# Substitutions in a nanobody designed against 6-carboxy-5,6,7,8-tetrahydropterin synthase

The starting design is a 117-residue nanobody that lies across helices and an adjoining loop of its target, 6-carboxy-5,6,7,8-tetrahydropterin synthase. All structures and binding effects here are computed estimates, still awaiting experimental confirmation.

Target sequence: MFRITKEFHFSASHQLTHLPPDHQCARLHGHNYVVVVELAAKELNSDGFVRDYHELKPLKDYIDGTFDHRHLNDVLDGYSTAENMAKHFYDWCHARWPEVAAVKVSETPKTWAEYRP

Starting nanobody: EVQLVESGGGLVQPGGSLRLSCVGSGRTVDHYRMGWYRQAPGQEPEFLARIGLFGITNYADSVKGRFTISRDLAKSTVYLQMDYLKPEDTAVYYCNARSRALGEEAWGQGTQVTVSS

This is the structural model for those sequences.
């Protein structure tokens, strides 16, 4: 099984309003998000790739147009947890590229949430 | 800016089903909270269903259990499956795309649904 990953970055603010008011995440705050997309295949294509990395440009464009420098409460219909965002980006990517095996999202350098079906 | 085109309306007998489709072009529907509304003659538009970027759905009480909103991300298409149709469901049905983050709202041209024996 061959696996490749690509990182995408954006900055956004959000508020997790379902949490108790004294919880720090219930206050307006921001993160530098990292989105890592994993693609996997048992066999490589004729160029020797799982998928050419630059074919993932539509995801960069989606992130830049919809998420970057935005307030996520105005973007998303649910709680903007890293877990929910990982599943969202997985669904978005897998609909376009069947080799997509997982997405993980980071809000801080030390913490990651992954969606892997 | 997204352009929306509805299809799938028509004449159907009471108890029947129809599936409405809404295709987004220009900007794909996955940038927006998508919704369905209807308007009968002489009445205000009525909210029916919506689906956000995370895929969370909401329904008006009048249609809950009978109507299902869904989407196909790869086809930039949103659907309204309508089951157990009644004469009071007769109206023009509109697709709507909204994003507070982008400052955008768009409507389709509408498709007529007539429920009559």
């Amino acid at each position: 099984m061959f696996r490749i990953t690509k990182e995408f970055h954006f900055s956004a603010s959000h508020q997790l309003t379902h949490l108790p008011p004294d919880h720090q995440c219930a206050r307006l705050h921001g993160h530098n998000y990292v989105v890592v997309v994993e693609l996997a295949a048992k066999e490589l294509n004729s160029d020797g790739f799982v998928r050419d990395y630059h074919e993932l440009k539509p995801l960069k464009d989606y992130i830049d147009g919809t998420f970057d420098h935005r307030h996520l409460n105005d973007v998303l219909d649910g709680y903007s947890t890293a877990e929910n965002m990982a599943k969202h980006f997985y669904d978005w990517c897998h609909a376009r590229w069947p080799e997509v095996a997982a997405v993980k999202v980071s809000e801080t350098p030390k913490t990651w949430a992954e969606y892997r079906p | 800016e997204v352009q929306l085109v509805e299809s799938g309306g028509g004449l159907v007998q009471p108890g029947g089903s129809l599936r409405l489709s809404c295709v987004g072009s220009g900007r794909t529907v996955d940038h927006y909270r998508m919704g369905w509304y209807r308007q009968a003659p002489g009445q205000e538009p009525e909210f029916l269903a919506r689906i956000g970027l995370f895929g969370i759905t909401n329904y008006a009480d009048s249609v809950k259990g009978r109507f299902t909103i869904s989407r196909d991300l790869a086809k930039s298409t949103v659907y309204l499956q309508m089951d157990y149709l009644k004469p009071e469901d007769t109206a023009v049905y509109y697709c709507n795309a909204r994003s507070r983050a982008l400052g955008e709202e768009a409507w389709g041209q509408g498709t007529q649904v007539t429920v009559s024996s």

Numbering is sequential along each chain, and all substitutions are in the binder. CDR2 hydrogen-bonds through its backbone to target Asp77, while its Leu53 and Phe54 pack on target Leu76. CDR1 meets target Tyr62, Thr66, Trp92 and Arg96, and CDR3 reaches target Arg70 and Asp74. Framework Leu73 and Ala74 rest on target Asp91 and Ala95, respectively. Each variant is built on the current lead, initially this design.

## 1. I51L/G52R/I56F

In CDR2, Ile51 has no stable target contact. Gly52 and Ile56 form backbone hydrogen bonds to target Asp77, on which Ile56 also packs. The predicted effect of I51L/G52R/I56F on binding is unfavorable. No reliable pose emerges, possibly because larger side chains crowd the approach to Asp77.

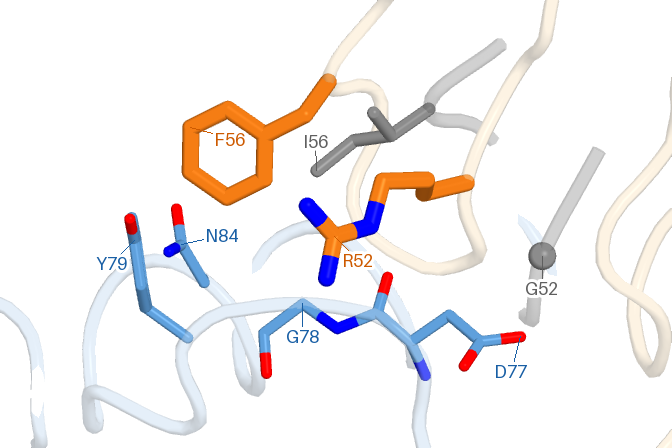
G52R and I56F near target Asp77, Gly78 and Tyr79, with old side chains gray, new ones orange and target residues blue. Dashes in these pictures mark polar contacts in a single prediction; some don't hold up in repeat predictions, and the text doesn't count them.

## 2. L53I

Leu53 packs on target Leu76, and its backbone bonds to target Asp77 and His88. Carrying L53I, the binder is predicted to bind less readily. Its placement becomes uncertain. Isoleucine is similarly hydrophobic but branches nearer the backbone, suggesting that shape matters here.

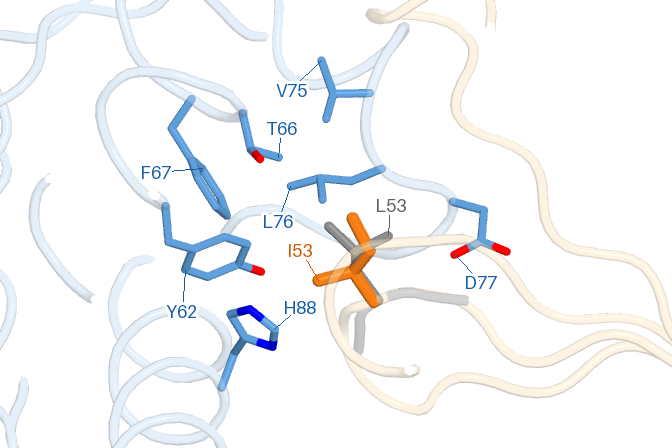
L53I near target Leu76, Asp77 and His88.

## 3. D30A/I51M/L53F

Asp30 in CDR1 hydrogen-bonds to target Tyr62 and Trp92 and forms a salt bridge with target Arg96. Ile51 lacks steady contacts, and Leu53 sits against target Leu76. In models of the complex, D30A/I51M/L53F binds less favorably than the current lead. The pose is unresolved; the lost charge or the bulkier ring could be responsible.

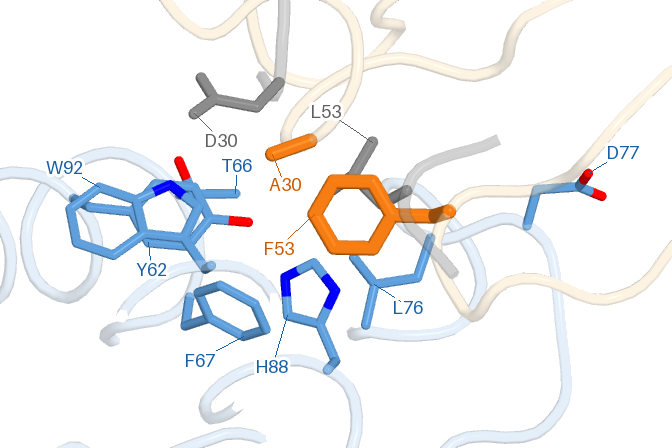
D30A and L53F near target Tyr62, Leu76 and Trp92.

## 4. D30W/H31M/R100Y

Asp30 contacts target Tyr62, Trp92 and Arg96, while His31 packs on target Tyr62 and hydrogen-bonds to Thr66. Arg100 in CDR3 grazes target Asp74. With D30W/H31M/R100Y, the binder is expected to bind less tightly. No dependable pose results, and the effects of added bulk and lost polar groups cannot be separated.

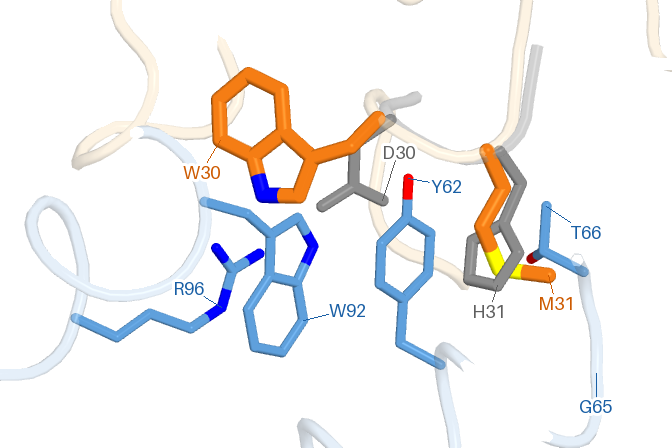
D30W and H31M near target Tyr62, Thr66, Trp92 and Arg96.

## 5. H31F/F54H

His31 touches target Tyr62 and Thr66. Phe54 nestles among target Leu76, Gly78, Ser80, Asn84, Met85 and His88. Versus the current lead, H31F/F54H is probably the weaker binder. The model cannot place it confidently. A smaller, polar ring may suit the Phe54 site poorly, though H31F also removes a hydrogen-bonding group.

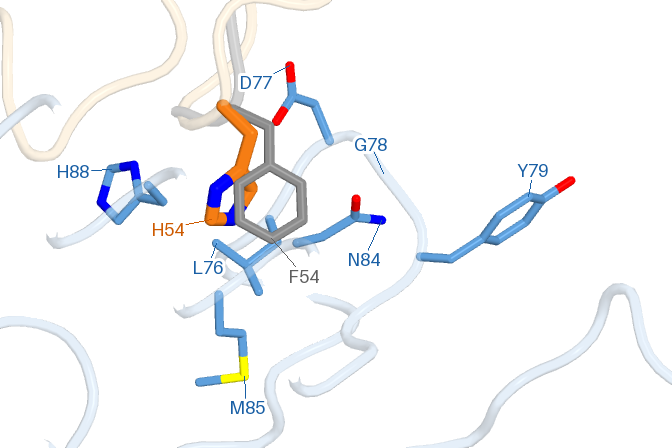
F54H, laid onto the earlier design's pose, near target Leu76, Asn84, Met85 and His88.

## 6. R27K/R100K

Arg27 in CDR1 makes no lasting contact, and Arg100 only brushes target Asp74. The net prediction for R27K/R100K is improved binding, making it the current lead. Lys27 stays free, while Lys100 packs on Asp74. The slimmer positive side chain may fit this acidic residue better, although neither substitution is tested alone.

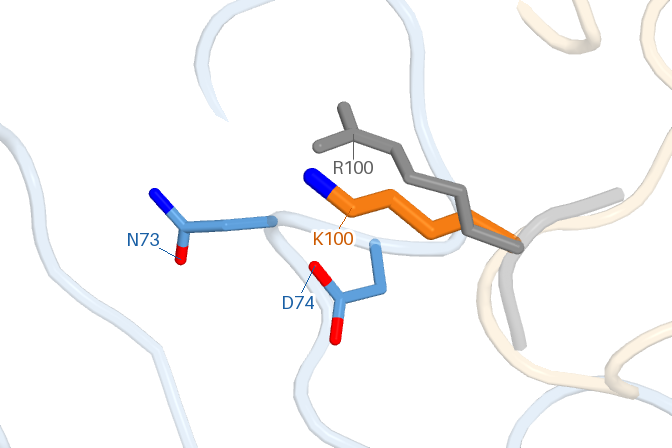
R100K near target Asn73 and Asp74.

## 7. D30G

Asp30 packs on and hydrogen-bonds to target Tyr62 and Trp92, and pairs with target Arg96. The computed effect of D30G is unfavorable. Gly30 keeps only the backbone bond to Tyr62. Binder His31 gives up target Thr66 and engages Trp92, a rearrangement that apparently fails to offset the lost side chain.

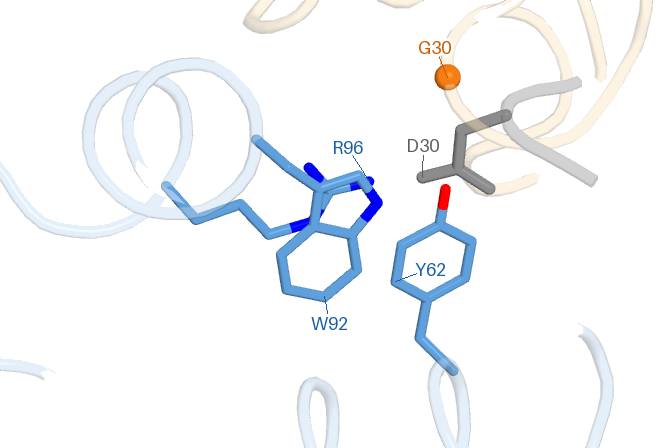
D30G near target Tyr62, Trp92 and Arg96.

## 8. L53K/I56M/A101F

Leu53 packs on target Leu76 and Ile56 on target Asp77. Ala101 in CDR3 touches target Asp74 and bonds through its backbone to target Arg70. Bearing L53K/I56M/A101F, the binder is predicted to bind far less readily. No credible pose remains. A charge against Leu76 is one plausible cause, but the other substitutions may contribute.

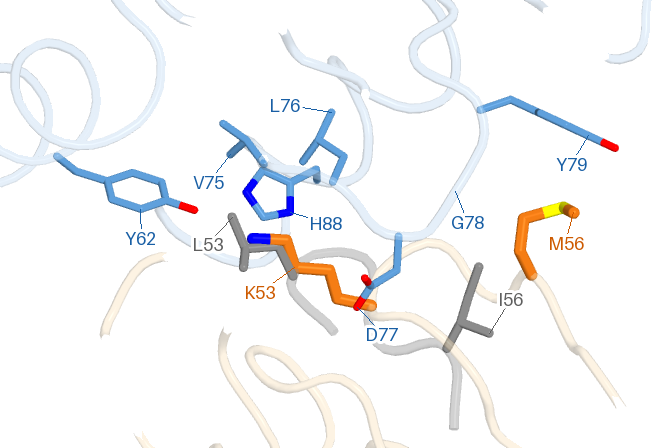
L53K and I56M near target Leu76, Asp77 and His88.

## 9. T28E/H31Q/L102W

Thr28 skims target Arg96, His31 contacts target Tyr62 and Thr66, and Leu102 lightly touches target Gly65 and Arg70. In the modelled complex, T28E/H31Q/L102W binds less favorably than the current lead. Trp102 packs on Gly65 and Thr66, but Glu28 still only skims Arg96, and Gln31 lacks the Thr66 bond. Binder Asp30 also loses Tyr62, so a loosened CDR1 may outweigh the new packing.

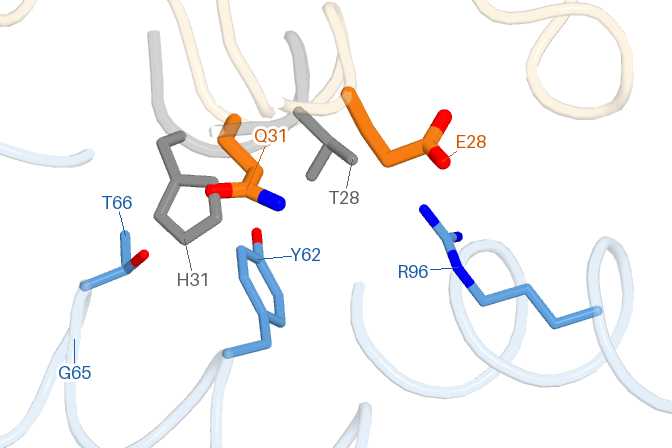
T28E and H31Q near target Tyr62, Thr66 and Arg96.

## 10. H31S/M34I/L102R

His31 packs on target Tyr62 and bonds to Thr66, Met34 has no steady contact, and Leu102 grazes target Gly65 and Arg70. With H31S/M34I/L102R, the binder is expected to bind more tightly, and it becomes the current lead. Ser31 keeps the Thr66 bond with less bulk, and Ile34 stays out of the interface. Arg102 hydrogen-bonds to the Gly65 backbone, which may compensate for its proximity to the like-charged Arg70.

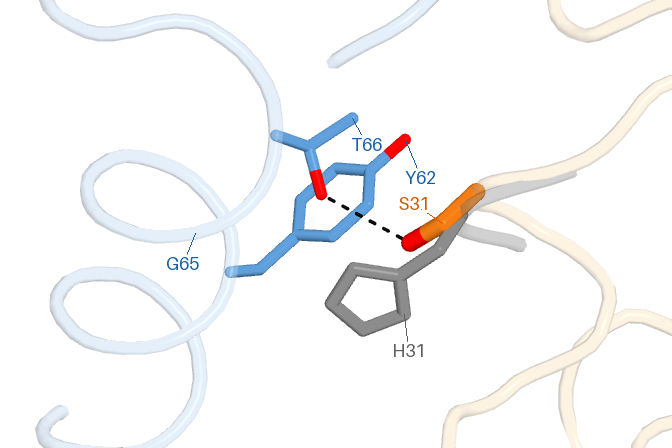
H31S near target Tyr62, Gly65 and Thr66.

## 11. L53T

Leu53 still packs on target Leu76, with backbone bonds to target Asp77 and His88. Versus the current lead, L53T is probably a much weaker binder. Its pose cannot be established. Threonine branches early, like isoleucine, and is also smaller and polar, so the site appears to need both leucine's shape and its hydrophobicity.

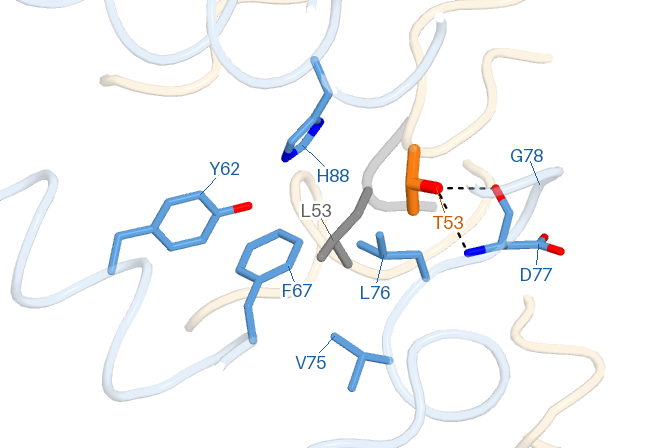
L53T near target Leu76, Asp77 and His88.

## 12. S31N/Y32F

Ser31 hydrogen-bonds to target Thr66, while Tyr32 has no persistent contact. The overall prediction for S31N/Y32F is poorer binding. Asn31 retains the bond and Phe32 remains uninvolved, so the contacts do not explain the result.

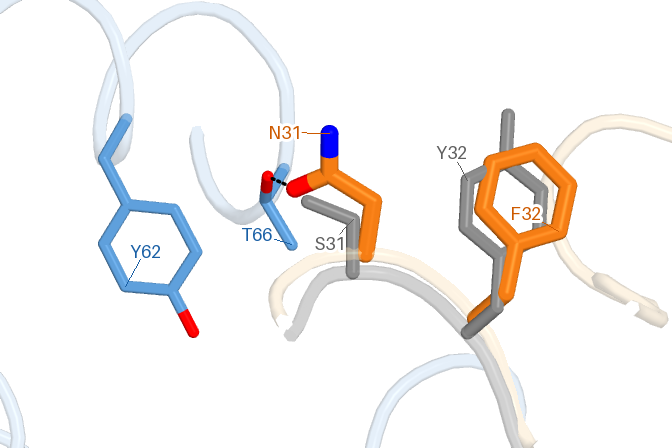
S31N and Y32F near target Tyr62 and Thr66.

## 13. D30G

In the current lead, Asp30 still engages target Tyr62, Trp92 and Arg96. Here the predicted effect of D30G is favorable, and it is carried forward. Gly30 only grazes target Tyr62, His88 and Trp92, but binder Lys27 now packs on Arg96 and bonds to it through the backbone. Binder Ser31 trades target Thr66 for Tyr62, while binder Lys100 releases target Asp74.

The reversal from variant 7 must involve H31S/M34I/L102R, the only difference between the backgrounds. Glycine may let CDR1 settle better when its neighbor is also small.

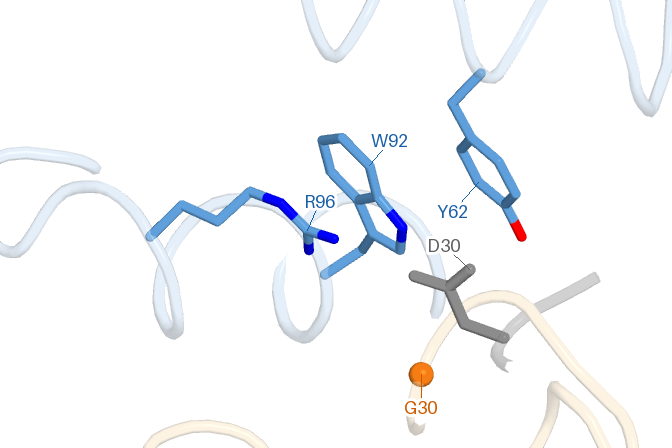
D30G near target Tyr62, Trp92 and Arg96.

## 14. T28D/N58K/A101E

Thr28 and CDR2 Asn58 lack stable contacts, while Ala101 packs on target Thr66 and Arg70 and bonds to the latter through its backbone. Carrying T28D/N58K/A101E, the binder is predicted to bind more readily and becomes the current lead. Asp28 forms a salt bridge with target Arg96, plausibly replacing the one Asp30 supplied. Glu101 keeps alanine's contacts and reaches target Val75, while Lys58 stays free. Binder Arg33 gains bonds to the backbone of target Asp74 and Val75. The credit cannot be assigned to one substitution.

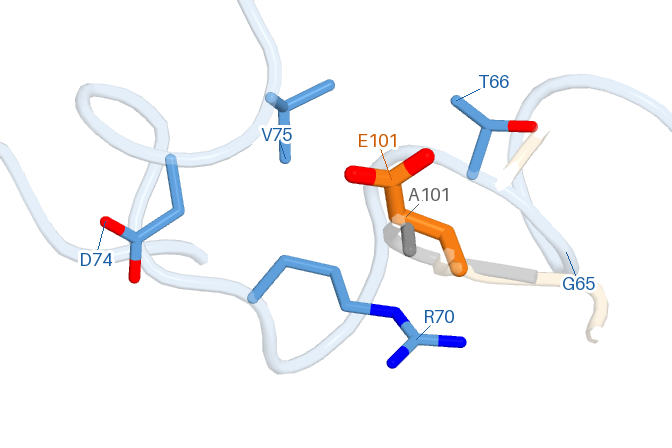
A101E near target Thr66, Arg70 and Val75.

## 15. F54Y/I56V

Phe54 packs on target Leu76, Gly78, Asn84, Met85 and His88, and Ile56 on target Asp77. In models of the complex, F54Y/I56V binds far less favorably than the current lead. Val56 preserves isoleucine's contacts. Tyr54 gains a hydrogen bond to the backbone of target Tyr79 but loses Met85, and CDR1 contacts shift. The hydroxyl may displace the ring from its hydrophobic seat, although I56V could also contribute.

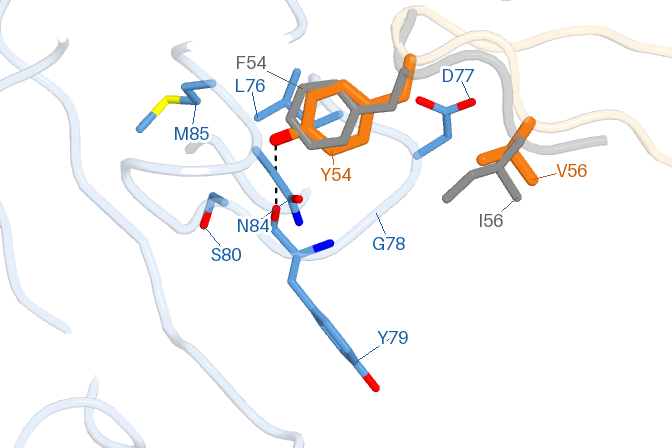
F54Y and I56V near target Asp77, Tyr79 and Met85.

## 16. S31N/L53I/F54L

Ser31 packs on target Tyr62 and now hydrogen-bonds to Trp92. Leu53 and Phe54 both pack on target Leu76, with Phe54 extending to target Met85 and His88. With S31N/L53I/F54L, the binder is expected to bind far less tightly. No trustworthy pose is found. L53I is already unfavorable alone in the starting design, and losing the aromatic ring may compound it.

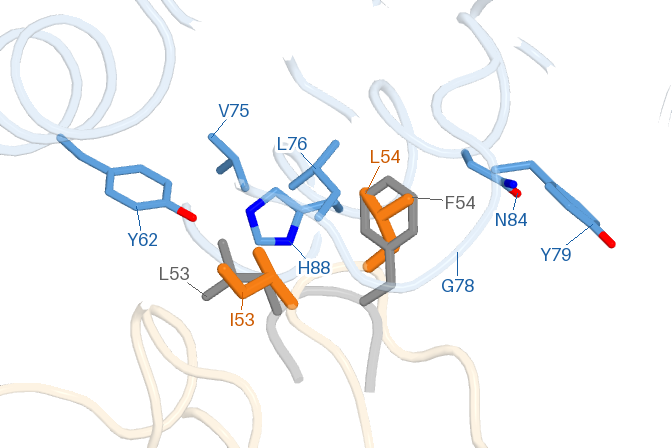
L53I and F54L near target Leu76, Asn84 and His88.

## The final design and the target's preferences

The best design is variant 14, carrying R27K/T28D/D30G/H31S/M34I/N58K/R100K/A101E/L102R. Its interface is modelled with confidence, and its predicted binding is far better than that of the starting design.

Final nanobody: EVQLVESGGGLVQPGGSLRLSCVGSGKDVGSYRIGWYRQAPGQEPEFLARIGLFGITKYADSVKGRFTISRDLAKSTVYLQMDYLKPEDTAVYYCNARSKERGEEAWGQGTQVTVSS

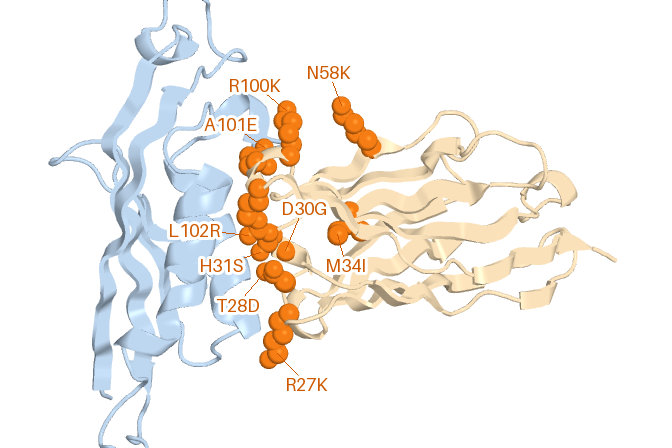
The final complex, with the target pale blue, the binder pale orange and side chains that differ from the start as orange spheres.

The predictions favor preserving the CDR2 core: Gly52 and Ile56 at target Asp77, Leu53 against target Leu76, and Phe54's nonpolar ring reaching target Met85 and His88. Every variant altering these positions ranks lower, though only position 53 is tested alone. Framework Leu73 adds packing on target Asp91.

In CDR1, they favor small Gly30 and Ser31 together beside target Tyr62 and Trp92, with Lys27 and acidic Asp28 at target Arg96 and Arg33 bonding to the target backbone. In CDR3, they favor long polar side chains, Glu101 near target Arg70 and Arg102 at target Gly65, although both arrive with other substitutions.

The predictions argue against early-branching or polar side chains at position 53, replacing Phe54, and introducing Gly30 into the His31 background. Even conservative substitutions in the CDR2 core are best avoided.